The target is a mannitol dehydrogenase C-terminal domain-containing protein from Bacillota, and the sequence used here may represent just one domain of it.

Target sequence: MSKNVIIGAGLSGRGYLNRLLYLSKEETVFLDCDESLIRQLRKEPSYTIRFGSEREPLKVDNYTAYTITDERAITNIAQAERIFISVGADHVAELLPFLQAALQERDRRSLDILVAENGIQPSSPLAVLRSDSRIHLSEAVIFCTTLGQCDSLDILSENLDHLPYDSVALGHELPLYGFVQETHFSDLLERKIYTYNCISACIAYLGYEKGYTDYAEAANDIEITEKIKRIAEVINRCITTVYNVSMQEQTAFSEMAIRKFQNRNIKDTVARNVRDVERKLKPEERIRKPLSLMQEQGEYSRELLEVLAAALRYGMKTKELSQDWEKLVDFYTQGMCEEWKQVLHRCK

The binder is a 90-residue miniprotein that starts as: MRRRRSIGFGVFIFERFLEVRVKRLIRRADKDGNEDFVIEKLKNLLETAGSYSKEERRRIIESLMDVVEEEPKNPKLRERLLKLLEKRMS

A model of the two together, with the target as the first chain:
């Protein structure tokens, strides 16, 4: 019987979470509601994770799989030592009744539940589980990009084997390869948004307007590189004012993000990275939150305002956003000073 | 084209999850005669649906009535389970 359950057998679950479990010499049970995916996992004894030219491919065979409606799903949840959740942030709340039902079959053993989702407070829909003294509910943050191939279980992944998790919420260290304790987890998550996600959006929307198809080529464009470095300098000043990190540590963090996106071994596309523009333009998201932070601290980045304008133009072109530029700018600049609003109004 | 998980882990999937579990509990009780165990487990399973709306909880109970009408071999167990579900419909 496996100690580890992954709920969500998608790209992150297979390509990253299970990779680390495989490298830890652990066995895994995948649970998912996607019957076609589960049938394929049960039929195929292994899948391959590739890292381009940076690392030899990894053949992964440490798993079994069941649909969430299989009678063995409830048994595996009840007997697990660790549950990892990677179902998409919007679906985490839906798991609560399933977990509550399965936990009725469990003895007194403690259980770790780690929500490995992108987003704000991704474990919060499960917070009621903390009233059960057996449950240690925590979170992990995924820095590693994983990409799929059509009709295949195989993964193309970045060469990154570390997974920060909230060790304070968990209450203990995980003896698993690549799992890294983080004692200030919410701060790390915020720094990722302001640094990694912001730089990623800058590359994506500027690259789109310059006609790039290949994401890494956009990230290596000289003009884009100089703009993102200037943006990062302003972000880093804001970060070191608000968080307990040195300028040296934060500069290294932003440089790692830039190198990640410039890595030509990862065959990512601009098209994938510009998707969901309306979500990415929310106040708490990767473009507007850094701008809000800059304004609060008296900092200014013309370049990041130009990226916001590029994202708005993308949304107009794809008809995902309003077709009235003046209304669009007014909506997305709520809370900004008049000078910044005027910069954006002129960027049509 | 890859599915976007639009069906998720919603109430329909939970209904099927419960049906499977309840069938197994009934089959166990038909073999070992422990009806009180199945009654108590069904009560506890219904409590896990508390996060669903009143309408969704009603749908869950209706789904289970079909299982409870067909699956038990013991008429006394069937009657007890149906009574439990009918009580929860109000």

The site is largely helical. Target residues I74, P97, F98 and A101 form a nonpolar surface, bordered by the polar T69, E71, Q104 and E105. The binder lays its first helix across this surface, and its second helix meets the target around A101. From the loop before the first helix, binder F9 reaches into a pocket lined by target I7, D32, C33, I68, V87, E94, L95 and F98.

All structures and binding changes here are computed predictions, not measurements. Each mutant is made from the best design so far, called the baseline, and compared with it.

## Mutant 1: I13→L

Carrying I13→L, the modelled complex appears less stable than the baseline. In the binder's first helix, I13 rests against target F98, whereas leucine meets target C33 instead. Binder F9 also loses touch with target I7 and D32, and a new hydrogen bond from binder K41 to the backbone of target Q104 does not compensate. The two side chains are the same size, so the position of the branch probably matters to the fit.

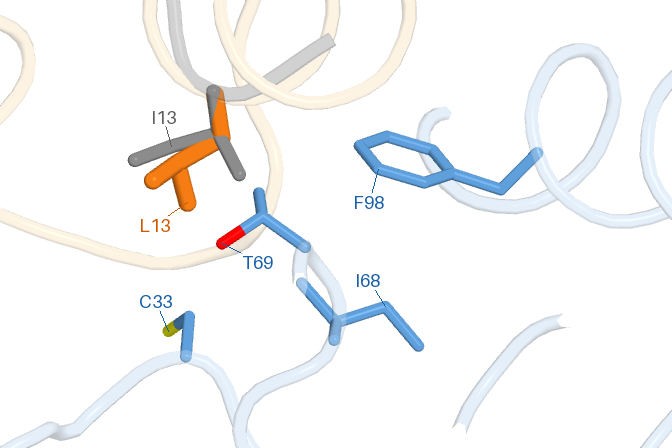
I13→L near target C33, I68, T69 and F98, with the old side chain in gray, the new one in orange and target residues in blue. In every panel, a dashed line is a polar contact in that particular model; the discussion ignores those that don't recur across predictions.

## Mutant 2: F9→D

Due to F9→D, the predicted interaction is severely undermined. Binder F9 fills its pocket while making a backbone hydrogen bond to target E94, but with aspartate the binder cannot be placed reliably on the target. A short, charged side chain is probably a poor match for a mostly oily pocket whose charged members, D32 and E94, are also negative.

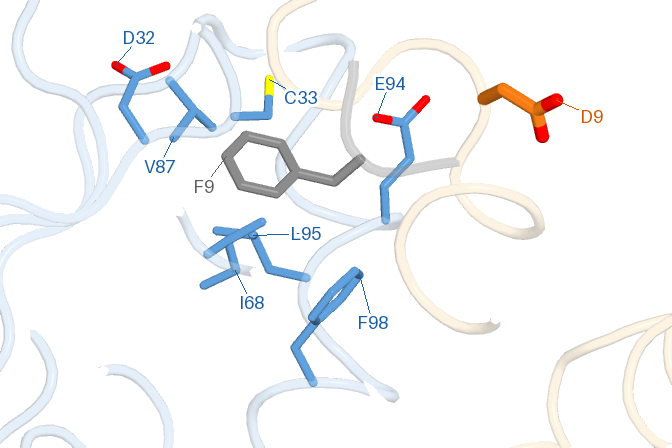
F9→D laid onto the baseline pose, among target D32, C33, I68, V87, E94, L95 and F98.

## Mutant 3: F9→V + F14→E + Y52→W

What F9→V + F14→E + Y52→W produces is far weaker predicted binding. In the baseline, binder F9 occupies the pocket, F14 covers target P97 and F98, and binder Y52 leans on that same proline. The mutant has no dependable bound arrangement. It shrinks one aromatic side chain, swaps another for a charge and enlarges the third, so this result alone cannot divide the blame.

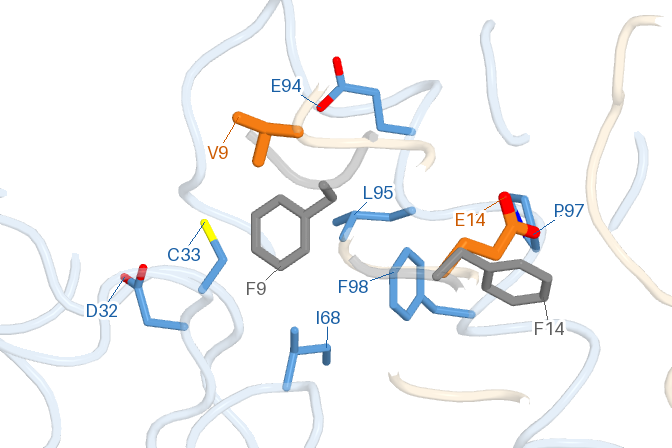
F9→V and F14→E laid onto the baseline pose, with target D32, C33, I68, E94, L95, P97 and F98.

## Mutant 4: F14→D

With F14→D, the binder's expected affinity for the target falls sharply. The ring of F14, in the first helix, lies over target P97 and F98, and the aspartate mutant finds no convincing way to dock. Those target side chains offer a carboxylate no hydrogen bonds, so the edit probably trades useful nonpolar contact for a charge that is costly to bury.

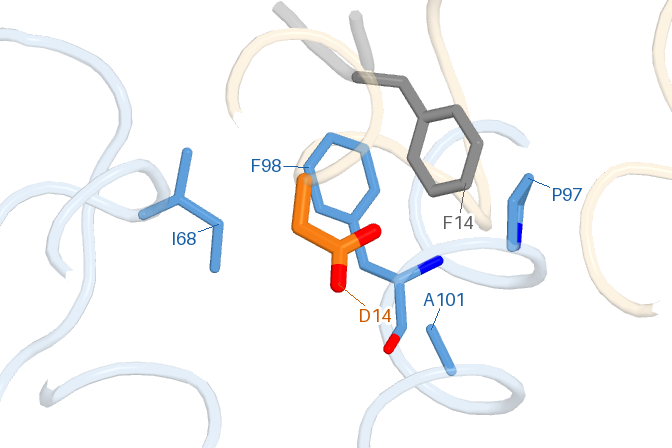
F14→D laid onto the baseline pose, beside target I68, P97, F98 and A101.

## Mutant 5: R16→V + F17→Y + R24→E

In the mutant R16→V + F17→Y + R24→E, predicted binding is greatly diminished. Along the baseline's first helix, R16 touches target T69, F17 nestles among target T69, I74, F98 and A101, and R24 forms a salt bridge with target E71. The mutant's placement is too uncertain to read contacts from. A buried tyrosine hydroxyl or repulsion between glutamates could be responsible, but no edit is isolated here.

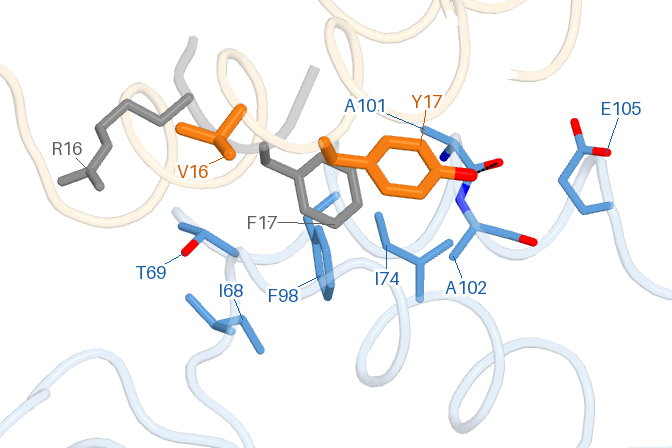
F17→Y and R16→V with target I68, T69, I74, F98, A101, A102 and E105.

## Mutant 6: F9→V

Carrying F9→V alone, the modelled complex appears far less stable than the baseline. The extensive pocket contacts of binder F9 give way to an ill-defined complex, so this edit is damaging even without its companions from mutant 3. Valine is nonpolar but short, which suggests that the pocket needs filling as well as compatible chemistry.

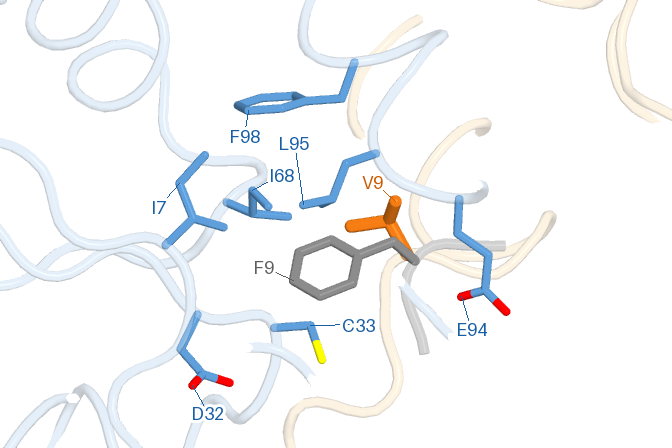
F9→V among target I7, D32, C33, I68, E94, L95 and F98.

## Mutant 7: F17→L

Due to F17→L, the computed interaction is badly undermined. Binder F17 spans the target surface from T69 and I74 to F98 and A101, and with leucine no trustworthy binding mode emerges. Since leucine is also hydrophobic and suits helices, the loss probably reflects the missing breadth and reach of the ring.

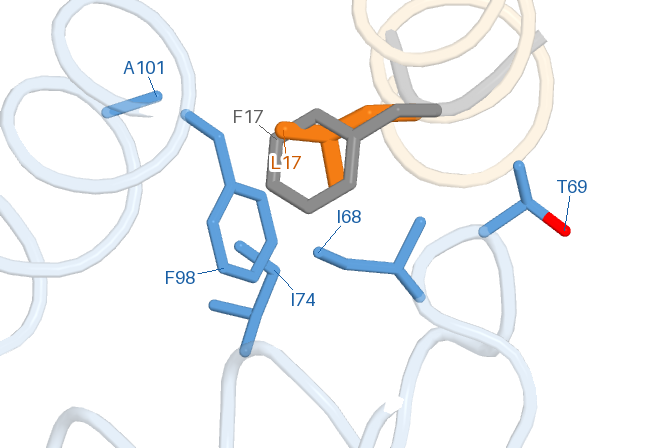
F17→L beside target I68, T69, I74, F98 and A101.

## Mutant 8: R5→L + G8→M + F17→S

What R5→L + G8→M + F17→S produces is much weaker modelled binding. In the binder's loop, R5 only grazes target H91, and G8 only grazes target C33, H91 and E94. The mutant has no clear position on the target. Given mutant 7, replacing binder F17 with a small polar residue is a likely cause, although the loop edits may contribute.

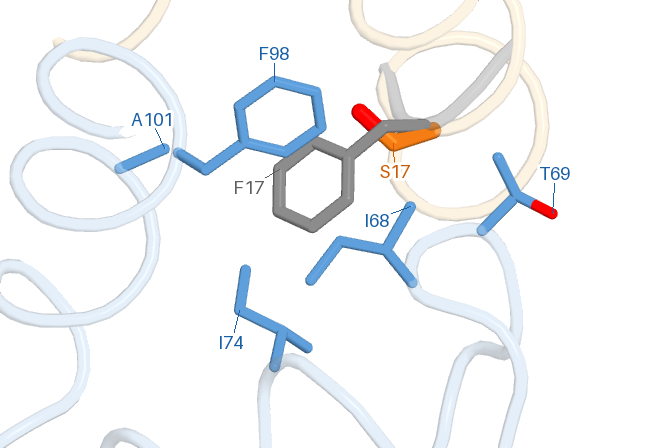
F17→S laid onto the baseline pose, with target I68, T69, I74, F98 and A101.

## Mutant 9: G10→K

With G10→K, the predicted affinity falls. At this binder loop position, both glycine and lysine merely brush target E94 and F98, and the new positive charge forms no salt bridge. Next door, binder F9 loses its contact with target D32. Glycine may provide the room or backbone freedom that lets the ring seat fully.

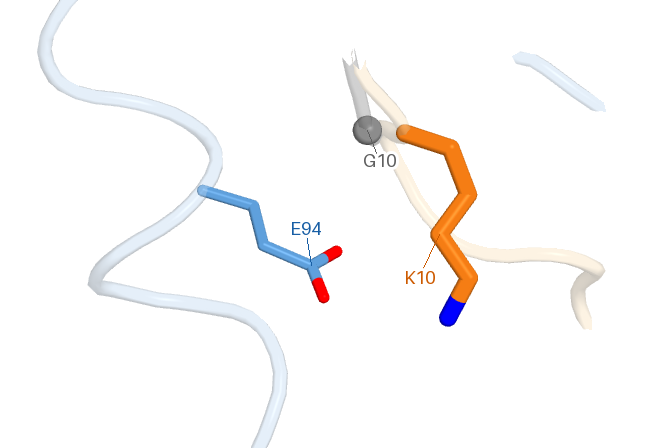
G10→K next to target E94.

## Mutant 10: V20→N

In the mutant V20→N, predicted binding is enhanced. Valine, in the binder's first helix, rests against target E71, whereas asparagine makes a hydrogen bond to the backbone of target T69. An amide plausibly suits this polar border better than a hydrocarbon does. V20→N is carried forward into the new baseline.

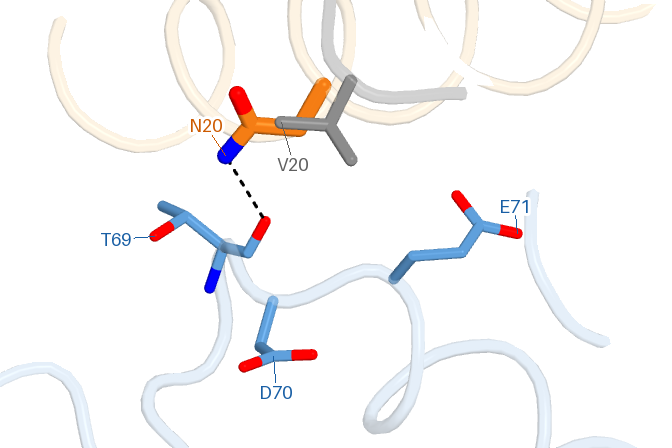
V20→N beside target T69, D70 and E71.

## Mutant 11: G10→M

Carrying G10→M, the computed complex appears much less stable than the new baseline. Methionine makes fuller contact with target E94 than glycine does, but the binder shifts and its F9 loses target I7, C33 and I68. As with lysine, adding a side chain here seems to come at the expense of the neighbouring ring's fit.

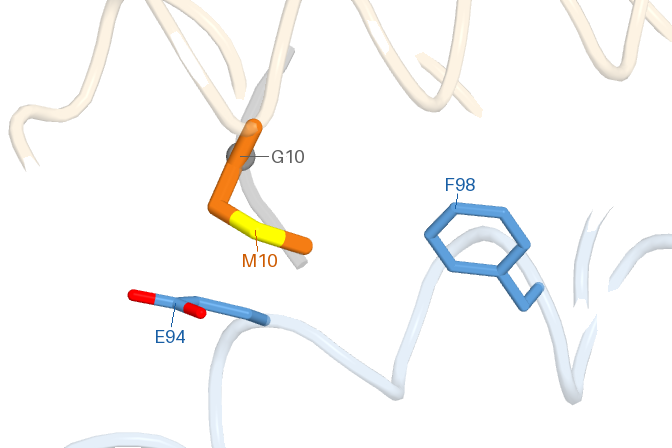
G10→M with target E94 and F98.

## Mutant 12: Y52→F

Due to Y52→F, the predicted interaction is strongly undermined. This binder loop residue loses only a hydroxyl, and its ring still meets target P97. Yet the binder moves, and its F9 parts from target I7, I68 and V87. The local contacts do not explain why the hydroxyl matters.

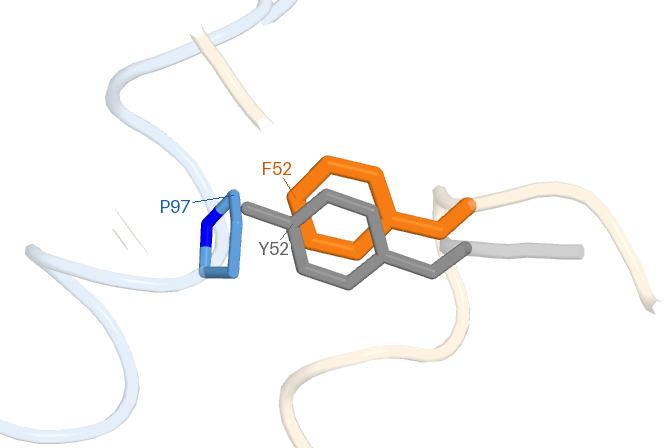
Y52→F beside target P97.

## Mutant 13: F9→L

What F9→L produces is far weaker computed binding. Where phenylalanine holds the binder's loop in the target pocket, leucine leaves the docking unresolved. It is bulkier than valine but still does not stand in for the ring, which suggests that the pocket favors a large, flat aromatic group.

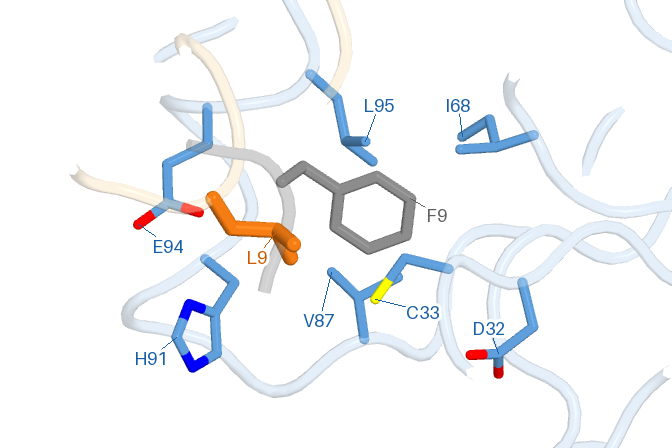
F9→L among target D32, C33, I68, V87, H91, E94 and L95.

## Mutant 14: R5→P + R21→L + R28→K

With R5→P + R21→L + R28→K, the expected affinity rises. In the baseline's first helix, R21 touches target I74 and forms salt bridges with target E71 and E105. Leucine gives up those bridges and settles against target I74, A101 and E105. Binder I13 gains target T69, binder F17 exchanges target T69 and A101 for I68 and I77, and binder K41 loses a salt bridge to target E105.

Binder positions 5 and 28 make no lasting target contact before or after. Better nonpolar packing around L21 is therefore a plausible explanation, but no single edit can be credited. All three join the baseline.

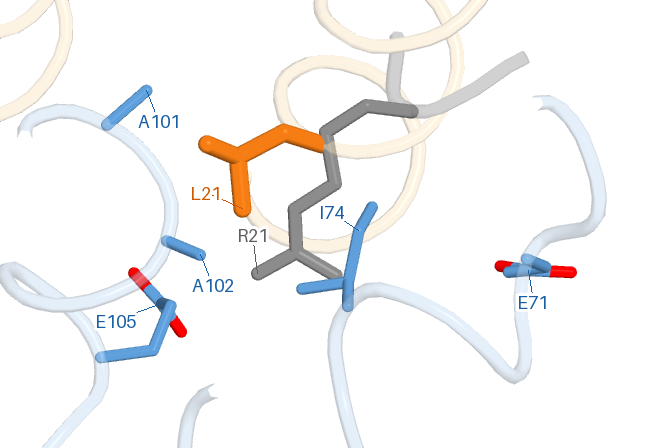
R21→L with target E71, I74, A101, A102 and E105.

## Mutant 15: R16→K

In the mutant R16→K, predicted binding is preserved at about the baseline level. Either side chain reaches from the binder's first helix to lie against target T69, so this contact does not seem to need arginine's guanidinium group. With no clear gain, the baseline keeps R16.

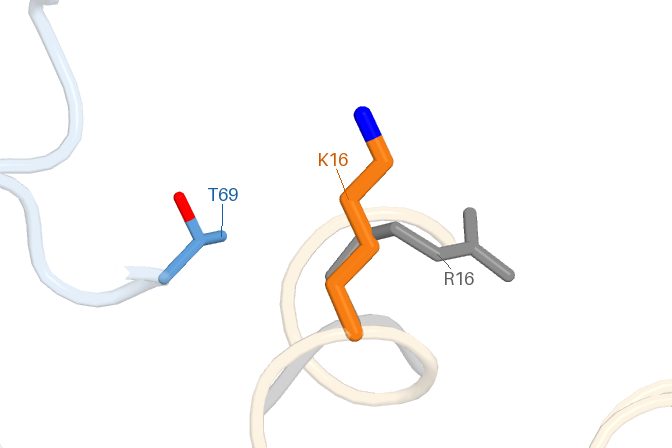
R16→K next to target T69.

## The resulting design

The best design overall is mutant 14, which carries R5→P + V20→N + R21→L + R28→K relative to the start. It is predicted to bind far better than the starting design, and its interface is modelled with confidence.

Final sequence: MRRRPSIGFGVFIFERFLENLVKRLIRKADKDGNEDFVIEKLKNLLETAGSYSKEERRRIIESLMDVVEEEPKNPKLRERLLKLLEKRMS

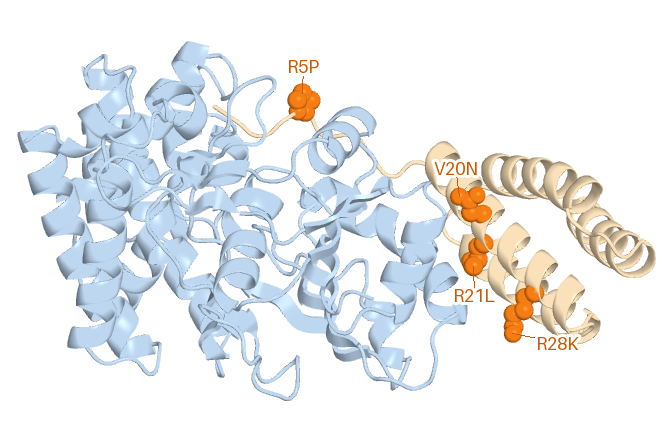
The whole final complex, with the target in pale blue, the binder in pale orange and the side chains that differ from the start as orange spheres.

## What this target wants from a binder

The predictions favor an interface carried by three binder phenylalanines. F9 fills the pocket around target I7, V87 and L95, F14 covers target P97, F98 and A101, and F17 sits among target I68, I74, I77, F98 and A102. Around them, the binder fares best with isoleucine at 13, glycine at 10 and tyrosine at 52.

Toward the border of the site, the predictions favor asparagine at binder position 20, hydrogen bonded to the backbone of target T69. Leucine at binder position 21 is favored as part of a combined change, and position 16 accepts arginine or lysine. The changes to avoid are smaller aliphatic side chains at 9 or 17, negative charge at 9 or 14, and edits elsewhere, however conservative they look, that loosen the modelled fit of F9 in its pocket.